A binder for the Activator of Hsp90 ATPase homologue 1/2-like C-terminal domain-containing protein faced a chemically mixed site. Aromatic, aliphatic and sulfur-containing side chains ran along a helix and its neighbouring loops, beside a strand that offered polar backbone groups. The problem was to cover the greasy surface without leaving buried polar atoms short of hydrogen bonds.

Target sequence: MNLKFTVQTKIQKSLEVVFQAVYDPKQLSGYFTTGGASGPLKPGTEVIWKFEDFPSEEGVRVFVKEVEMNSKIVLEWDAHEGGYESQNELLTTGGYKTRTEMIFESLDSNNTLVKITESGWRESQAALDGSYMNCQGWMNMSCCLKAYLEYGINLRKGFF

Starting minibinder sequence: SEELKKIQKELIKQILYLFVAVMVAEQYWLQNNGKDRAEMKAKLEKLMARLAKVMAHPKISPRVRALGEDVKAVMEGFEALLNS

Co-folded model of the target and the binder:
């Protein structure tokens, strides 16, 4: 059975403002991709995400599977397994991809619910450990998005 | 004043770090089928104490206090879950 998780966050901004903060690479790099993002999340394209706290010459390759403007973004990327804090193991590629679905729902004109679900993890302890790492990462990203939009703070910069 | 703005920004940052910590801890605890309840209670107690210290700052603004109260409510919700 494939593992999945969902994180969610309410952000006190309009739907379009919240969506654009994820879609637009310059905005995304103001709270998440602190080493840069290669382009907007256009469907059918691949973007490269870089993080100052995890330097990599190649960055993280993210395939943009689907986009419904102001509603949904679907991404795919390599599953990384192991590496969870309690096991002190290095992350390794699992040789397969997971799917991340971001849903943006208007609660009212000034409040948006963001739900992020990642699925497609295989059934193993190493995959479970990797899913814990990614769950923490998306929850952190959601909090950083809230801080960026509501308070103008790049919470991620200097965090790690 | 500019000094008060700097203080509020730092207080907001500290409160939001605690928000991240409690949200991640609760998510992990639920994903791990509620294992290690006593360890998680001890972690939550430390987070609640740190929040209380931040919110006791004499120059905290009403807006930043409201953020702190929202995060406190999240922590209390998780505490209730751990005690159920």
């Amino acid at each position: 059975m494939n593992l999945k998780f969902t994180v969610q966050t309410k952000i006190q901004k309009s739907l379009e403002v919240v969506f654009q903060a994820v879609y637009d690479p310059k905005q995304l790099s103001g709270y998440f991709t602190t080493g840069g993002a290669s382009g907007p999340l256009k469907p059918g394209t691949e973007v490269i995400w870089k993080f100052e706290d995890f330097p990599s010459e190649e960055g993280v390759r993210v395939f943009v599977k689907e986009v419904e403007m102001n509603s949904k973004i679907v991404l795919e990327w390599d599953a990384h397994e192991g590496g969870y804090e309690s096991q002190n193991e290095l992350l390794t590629t699992g040789g397969y991809k997971t799917r991340t679905e971001m849903i943006f729902e208007s609660l009212d004109s000034n409040n948006t619910l963001v739900k992020i679900t990642e699925s497609g993890w295989r059934e193993s302890q190493a995959a479970l450990d990797g899913s814990y790492m990614n769950c923490q990462g998306w929850m952190n990203m959601s909090c950083c998005l809230k801080a960026y939009l509501e308070y103008g703070i790049n919470l991620r910069k200097g965090f790690f | 004043s500019e000094e008060l703005k700097k203080i509020q920004k730092e207080l907001i940052k500290q409160i939001l770090y605690l928000f991240v910590a409690v949200m991640v801890a609760e998510q992990y605890w639920l994903q791990n089928n509620g294992k290690d309840r006593a360890e998680m209670k001890a972690k939550l107690e430390k987070l609640m104490a740190r929040l209380a210290k931040v919110m006791a700052h004499p120059k905290i603004s009403p807006r930043v206090r409201a953020l702190g109260e929202d995060v406190k409510a999240v922590m209390e919700g998780f505490e209730a879950l751990l005690n159920s």

All structures and outcomes here were predicted by computation, and none was measured in an experiment. The 84-residue binder laid its first helix along the site, with some support from its third. Each design was built on the best one so far, called the reference, and compared with it.

F19I scored below the starting reference and was dropped. In the binder's first helix, Phe19 had rested against target Cys143, which isoleucine only grazed. The shorter, branched side chain probably lacked the reach of the ring.

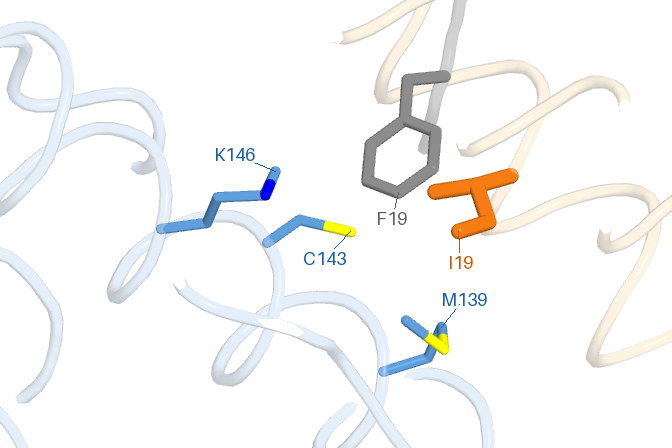
F19I beside target Met139, Cys143 and Lys146, with the old side chain gray, the new one orange and target residues blue. Here and below, any dashes link polar atoms that lie close in one sampled model; a bond that most other predictions lack is treated as absent in the text.

K9V scored far above the reference and replaced it. Both side chains met target Ile153 from early in the first helix. Further along, binder Val24 gained contact with target Cys135, and binder Gln31 hydrogen-bonded to the backbone of target Lys4. The benefit may have come from removing a long, positively charged side chain rather than from anything specific to valine.

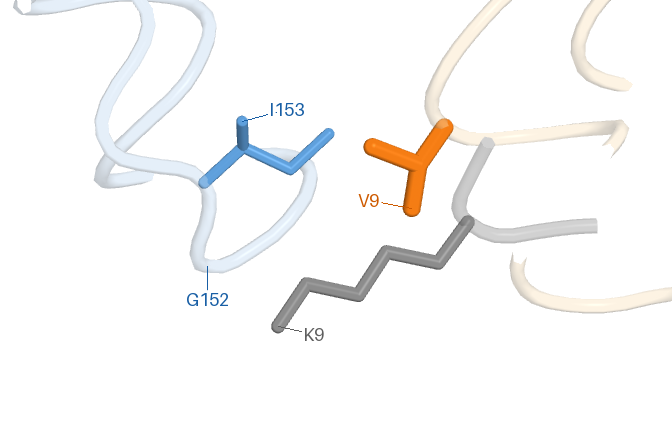
K9V near target Gly152 and Ile153.

With M40Y, the design scored above the reference, and the substitution was kept. Neither residue at this second-helix position touched the target consistently. Elsewhere, binder Phe19 reached target Thr9, and binder Tyr28 gained a hydrogen bond to the backbone of target Tyr132. Any effect was presumably indirect, perhaps through the way the binder's helices sat together.

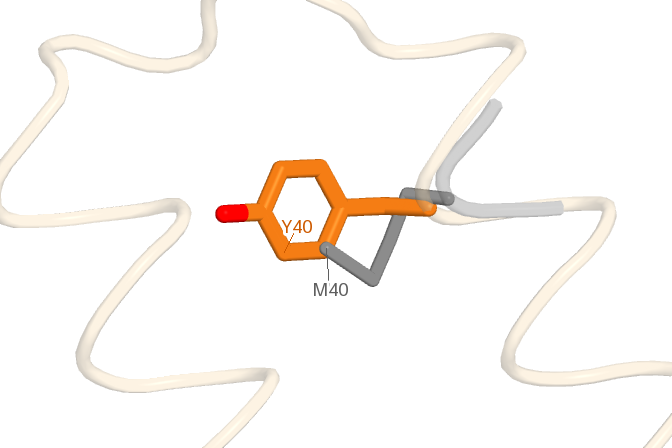
M40Y, with no target residue near enough to be drawn.

Y17W+M23W scored about level with the reference, so neither was retained. In the first helix, Trp17 met target Leu155 and Phe159 as tyrosine had. Binder Trp23 kept methionine's contact with target Met139 and extended to the strand, touching Val7 and Gln8 and hydrogen-bonding to the Thr6 backbone. However, binder Phe19 and Gln27 lost contacts along that strand. Gains and losses may have cancelled, though the separate effects of the substitutions remained unknown.

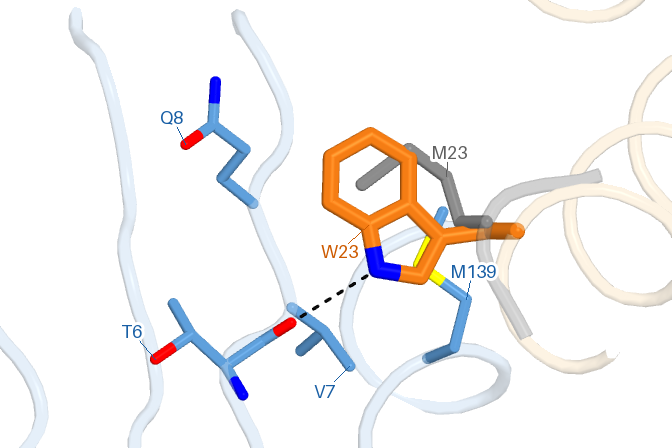
M23W among target Thr6, Val7, Gln8 and Met139.

K13Q scored below the reference and was set aside. Glutamine preserved this first-helix position's contact with target Leu155 and added Phe159, but binder Leu16 drew away from target Lys146 and Ala147. A local gain seemed to cost a better fit one helical turn away.

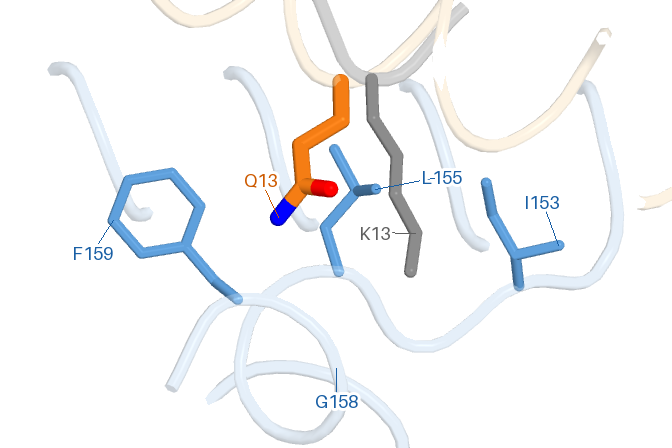
K13Q with target Ile153, Leu155, Gly158 and Phe159.

The R63V design scored much the same as the reference, which stayed in place. From the third helix, Arg63 had hydrogen-bonded to the backbone of target Glu150 and leaned on Tyr151. Valine lost the bond and only brushed the ring, while binder Asp70 formed a salt bridge with target Lys10. Either the new bridge compensated or arginine's contacts had contributed little.

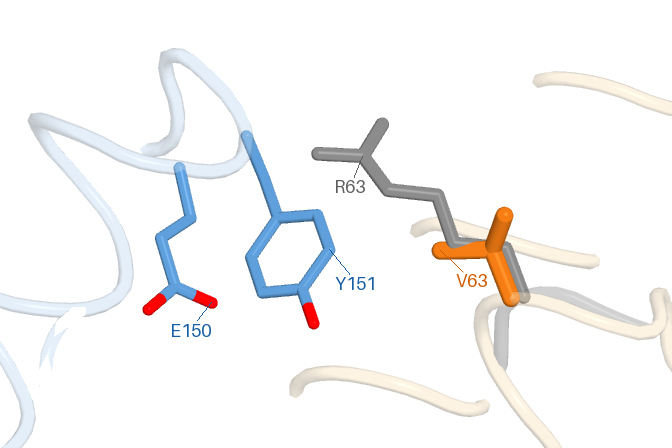
R63V next to target Glu150 and Tyr151.

Y17V scored far below the reference. Binder Tyr17 had covered Leu155 and Phe159 in a target loop, whereas valine made no lasting contact, and binder Leu16 and Val24 also lost contacts. Valine was probably too short to reach this hydrophobic patch, and its branching near the backbone generally suits helices less well. Tyrosine stayed.

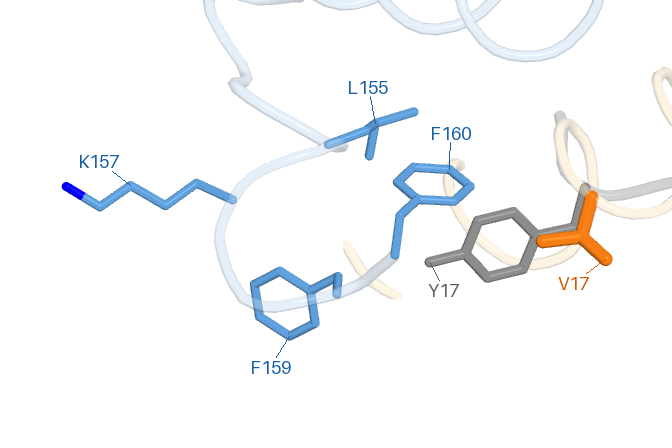
Y17V shown with target Leu155, Lys157, Phe159 and Phe160.

M23F also scored far below the reference and was discarded. Phenylalanine kept the contact with target Met139 and added Val7, but binder Phe19 lost target Thr9 and binder Val24 lost target Met139. A rigid ring may have displaced neighbours that flexible methionine accommodated. Size alone was an unlikely explanation, since the larger tryptophan had been tolerated alongside Y17W, possibly helped by its hydrogen bond.

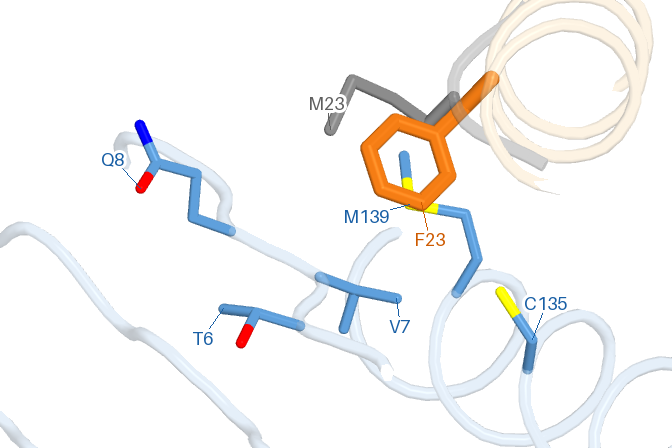
M23F amid target Thr6, Val7, Gln8, Cys135 and Met139.

Y28H scored above the reference and joined K9V and M40Y. Late in the first helix, histidine retained tyrosine's contacts with target Tyr84, Tyr132 and Cys135, including the hydrogen bonding to Tyr132. The gains appeared at binder Gln31, which bonded to the backbone of target Asn2 and Leu3 and touched Phe5, although binder Leu16 lost target Cys143. The smaller ring may have let this end of the helix settle against the start of the target chain.

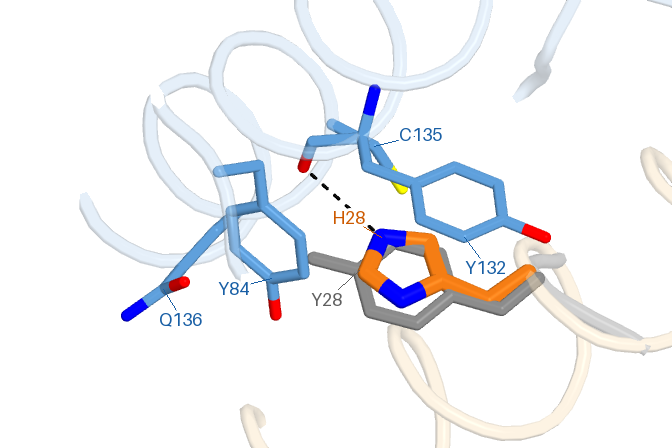
Y28H beside target Tyr84, Tyr132, Cys135 and Gln136.

L16F scored far below this new reference and was rejected. Midway along the first helix, Leu16 had nestled among target Lys146, Ala147 and Leu155. Phenylalanine touched these plus Cys143 and Tyr151, yet binder Phe19 lost target Thr9 and Met139. The extra bulk plausibly levered neighbouring side chains off the surface.

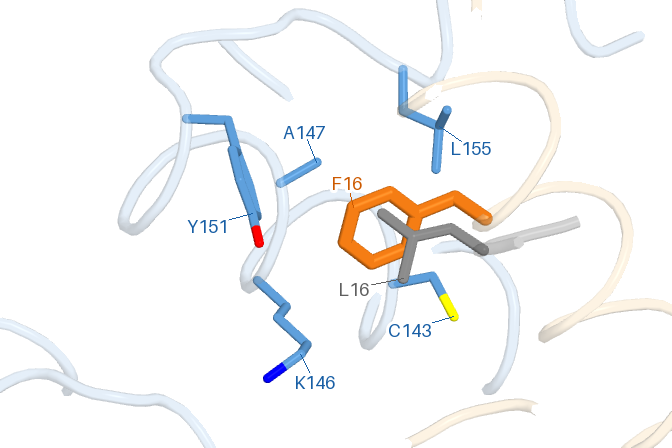
L16F among target Cys143, Lys146, Ala147, Tyr151 and Leu155.

At the same position, L16Y scored far below the reference too, so leucine remained. Tyrosine reached the same target residues as phenylalanine, and this time binder Ile12 and Lys13 parted from target Ile153. Together, the two designs suggested a space that fitted leucine but accepted an aromatic ring only at the expense of contacts elsewhere.

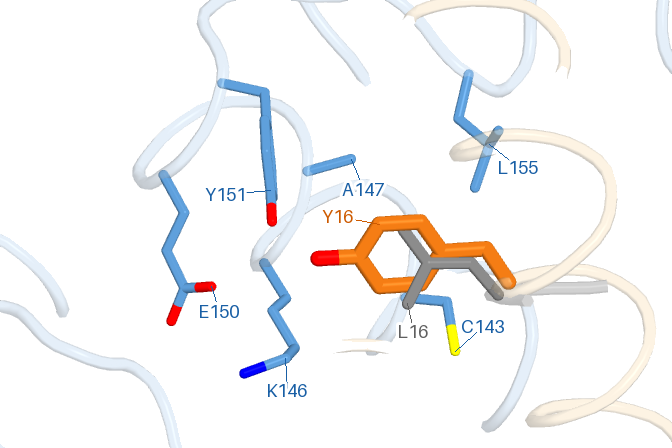
L16Y with target Cys143, Lys146, Ala147, Glu150, Tyr151 and Leu155.

V20Y+M23T scored above the reference, and both were carried forward. Binder Val20 had touched Met139 and Cys143 on the target helix. Tyrosine left Cys143 but spread across target Gln136, Met139, Asn140 and Phe159, a mixed patch suited to a ring with a polar tip. A turn away, binder Thr23 held target Met139 and added Val7, while binder Tyr17 gave up target Leu155. Shrinking one side chain may have made room for enlarging the other, but neither substitution could be credited alone.

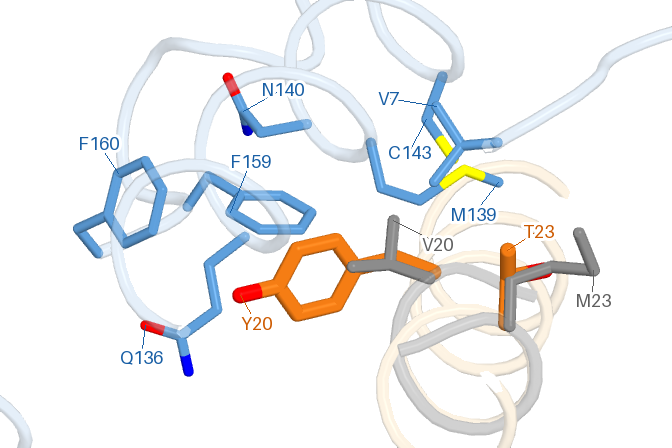
V20Y+M23T facing target Val7, Gln136, Met139, Asn140, Cys143, Phe159 and Phe160.

Y20F+H28W scored on a par with the reference and was not adopted. Binder Phe20 reproduced tyrosine's contacts, while binder Trp28 lost target Tyr84 but kept Tyr132, Cys135 and Gln136. This hinted that the hydroxyl at position 20 was dispensable and that ring size was not the whole story at 28, although opposing effects could have been hidden within the pair.

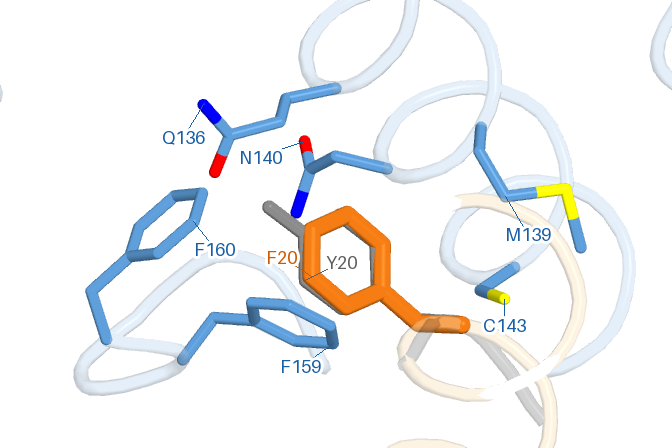
Y20F near target Gln136, Met139, Asn140, Cys143, Phe159 and Phe160.

The design carrying Q31W scored below the reference. Near the end of the first helix, Gln31 had hydrogen-bonded to target Ser131 and to the backbone of Asn2 and Leu3. Tryptophan covered more of the target and bonded to its Lys4 backbone, but the earlier bonds disappeared, and binder Asn32 lost target Leu128. Added surface apparently did not repay the loss of well-placed polar interactions, and glutamine was kept.

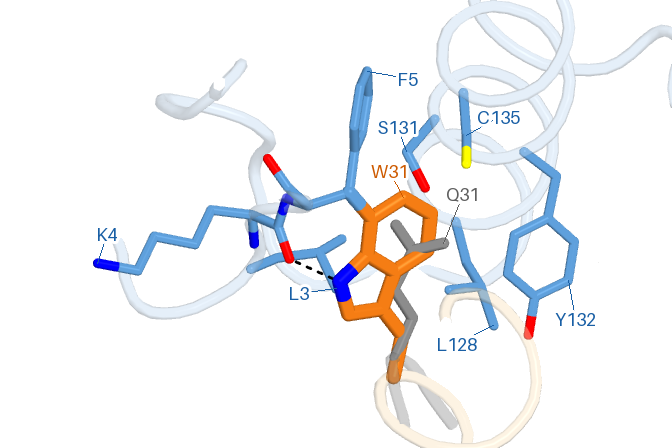
Q31W amid target Leu3, Lys4, Phe5, Leu128, Ser131, Tyr132 and Cys135.

R63F scored far below the reference and was dropped. Phenylalanine lay against target Ala147 and Tyr151 without arginine's hydrogen bond to Glu150, and distant binder Gln31 lost contacts with target Asn2 and Leu3. Because valine had earlier given up the same bond at little cost, the likelier cause was a bulky ring shifting the binder's pose.

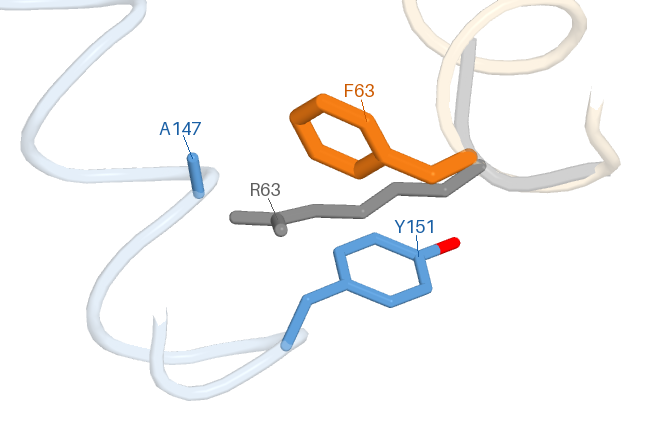
R63F by target Ala147 and Tyr151, with the old binder superimposed on the new pose.

V9E+A49Q scored roughly even with the reference, leaving it unchanged. Binder Glu9 touched target Ile153 as valine had, and second-helix position 49 made no persistent target contact with either residue. Tolerance of glutamate, at least in this pair, supported the idea that losing lysine had mattered more than gaining a hydrophobic side chain.

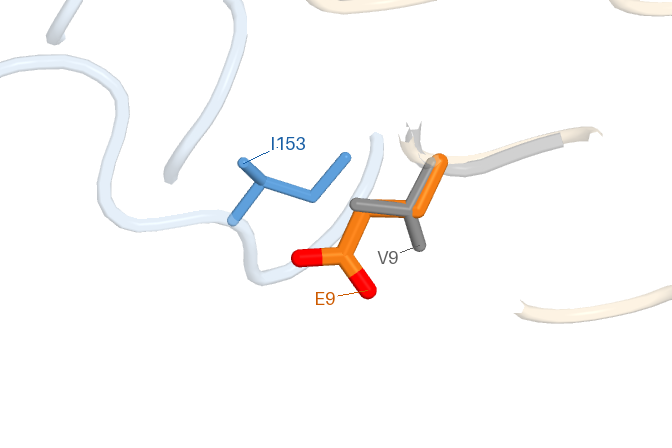
V9E beside target Ile153.

The best design overall was K9V+V20Y+M23T+Y28H+M40Y, which scored far above the start and had a confidently predicted interface.

Final sequence: SEELKKIQVELIKQILYLFYAVTVAEQHWLQNNGKDRAEYKAKLEKLMARLAKVMAHPKISPRVRALGEDVKAVMEGFEALLNS

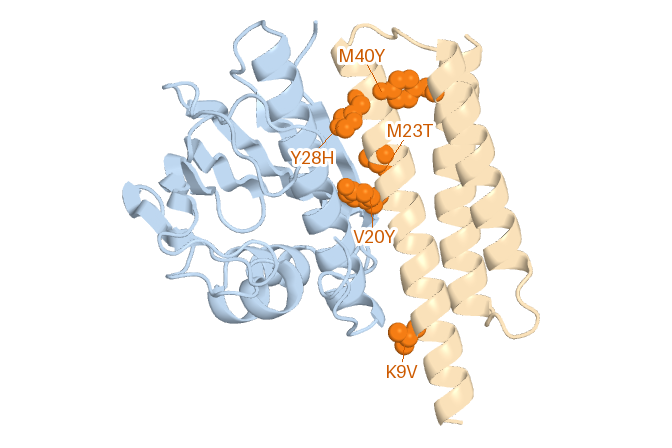
The whole final complex, with the target pale blue, the binder pale orange and side chains that differ from the start as orange spheres.

For this target, the predictions favored an interface carried by the binder's first helix, with a largely hydrophobic middle and a polar end. In the middle, they preferred leucine at 16 and aromatic rings at 17 and 19, together with a ring at 20 paired with a small threonine at 23. These covered the target around Met139, Cys143, Ala147 and Phe159. At the polar end, they favored histidine at 28 against target Tyr132 and glutamine at 31, which, like the unvaried binder Gln27, hydrogen-bonded to the target backbone. At the margins, valine or possibly glutamate suited binder position 9, arginine or valine suited 63, and tyrosine helped at 40 without lasting target contact.

Predicted binding suffered with lysine at 9, glutamine at 13, short branched residues at 17 or 19, aromatic rings at 16, phenylalanine at 23 or 63, and tryptophan at 31. Several of these touched more of the target themselves while costing contacts elsewhere, so the predictions favored side chains that filled their own space and left the rest of the helix seated.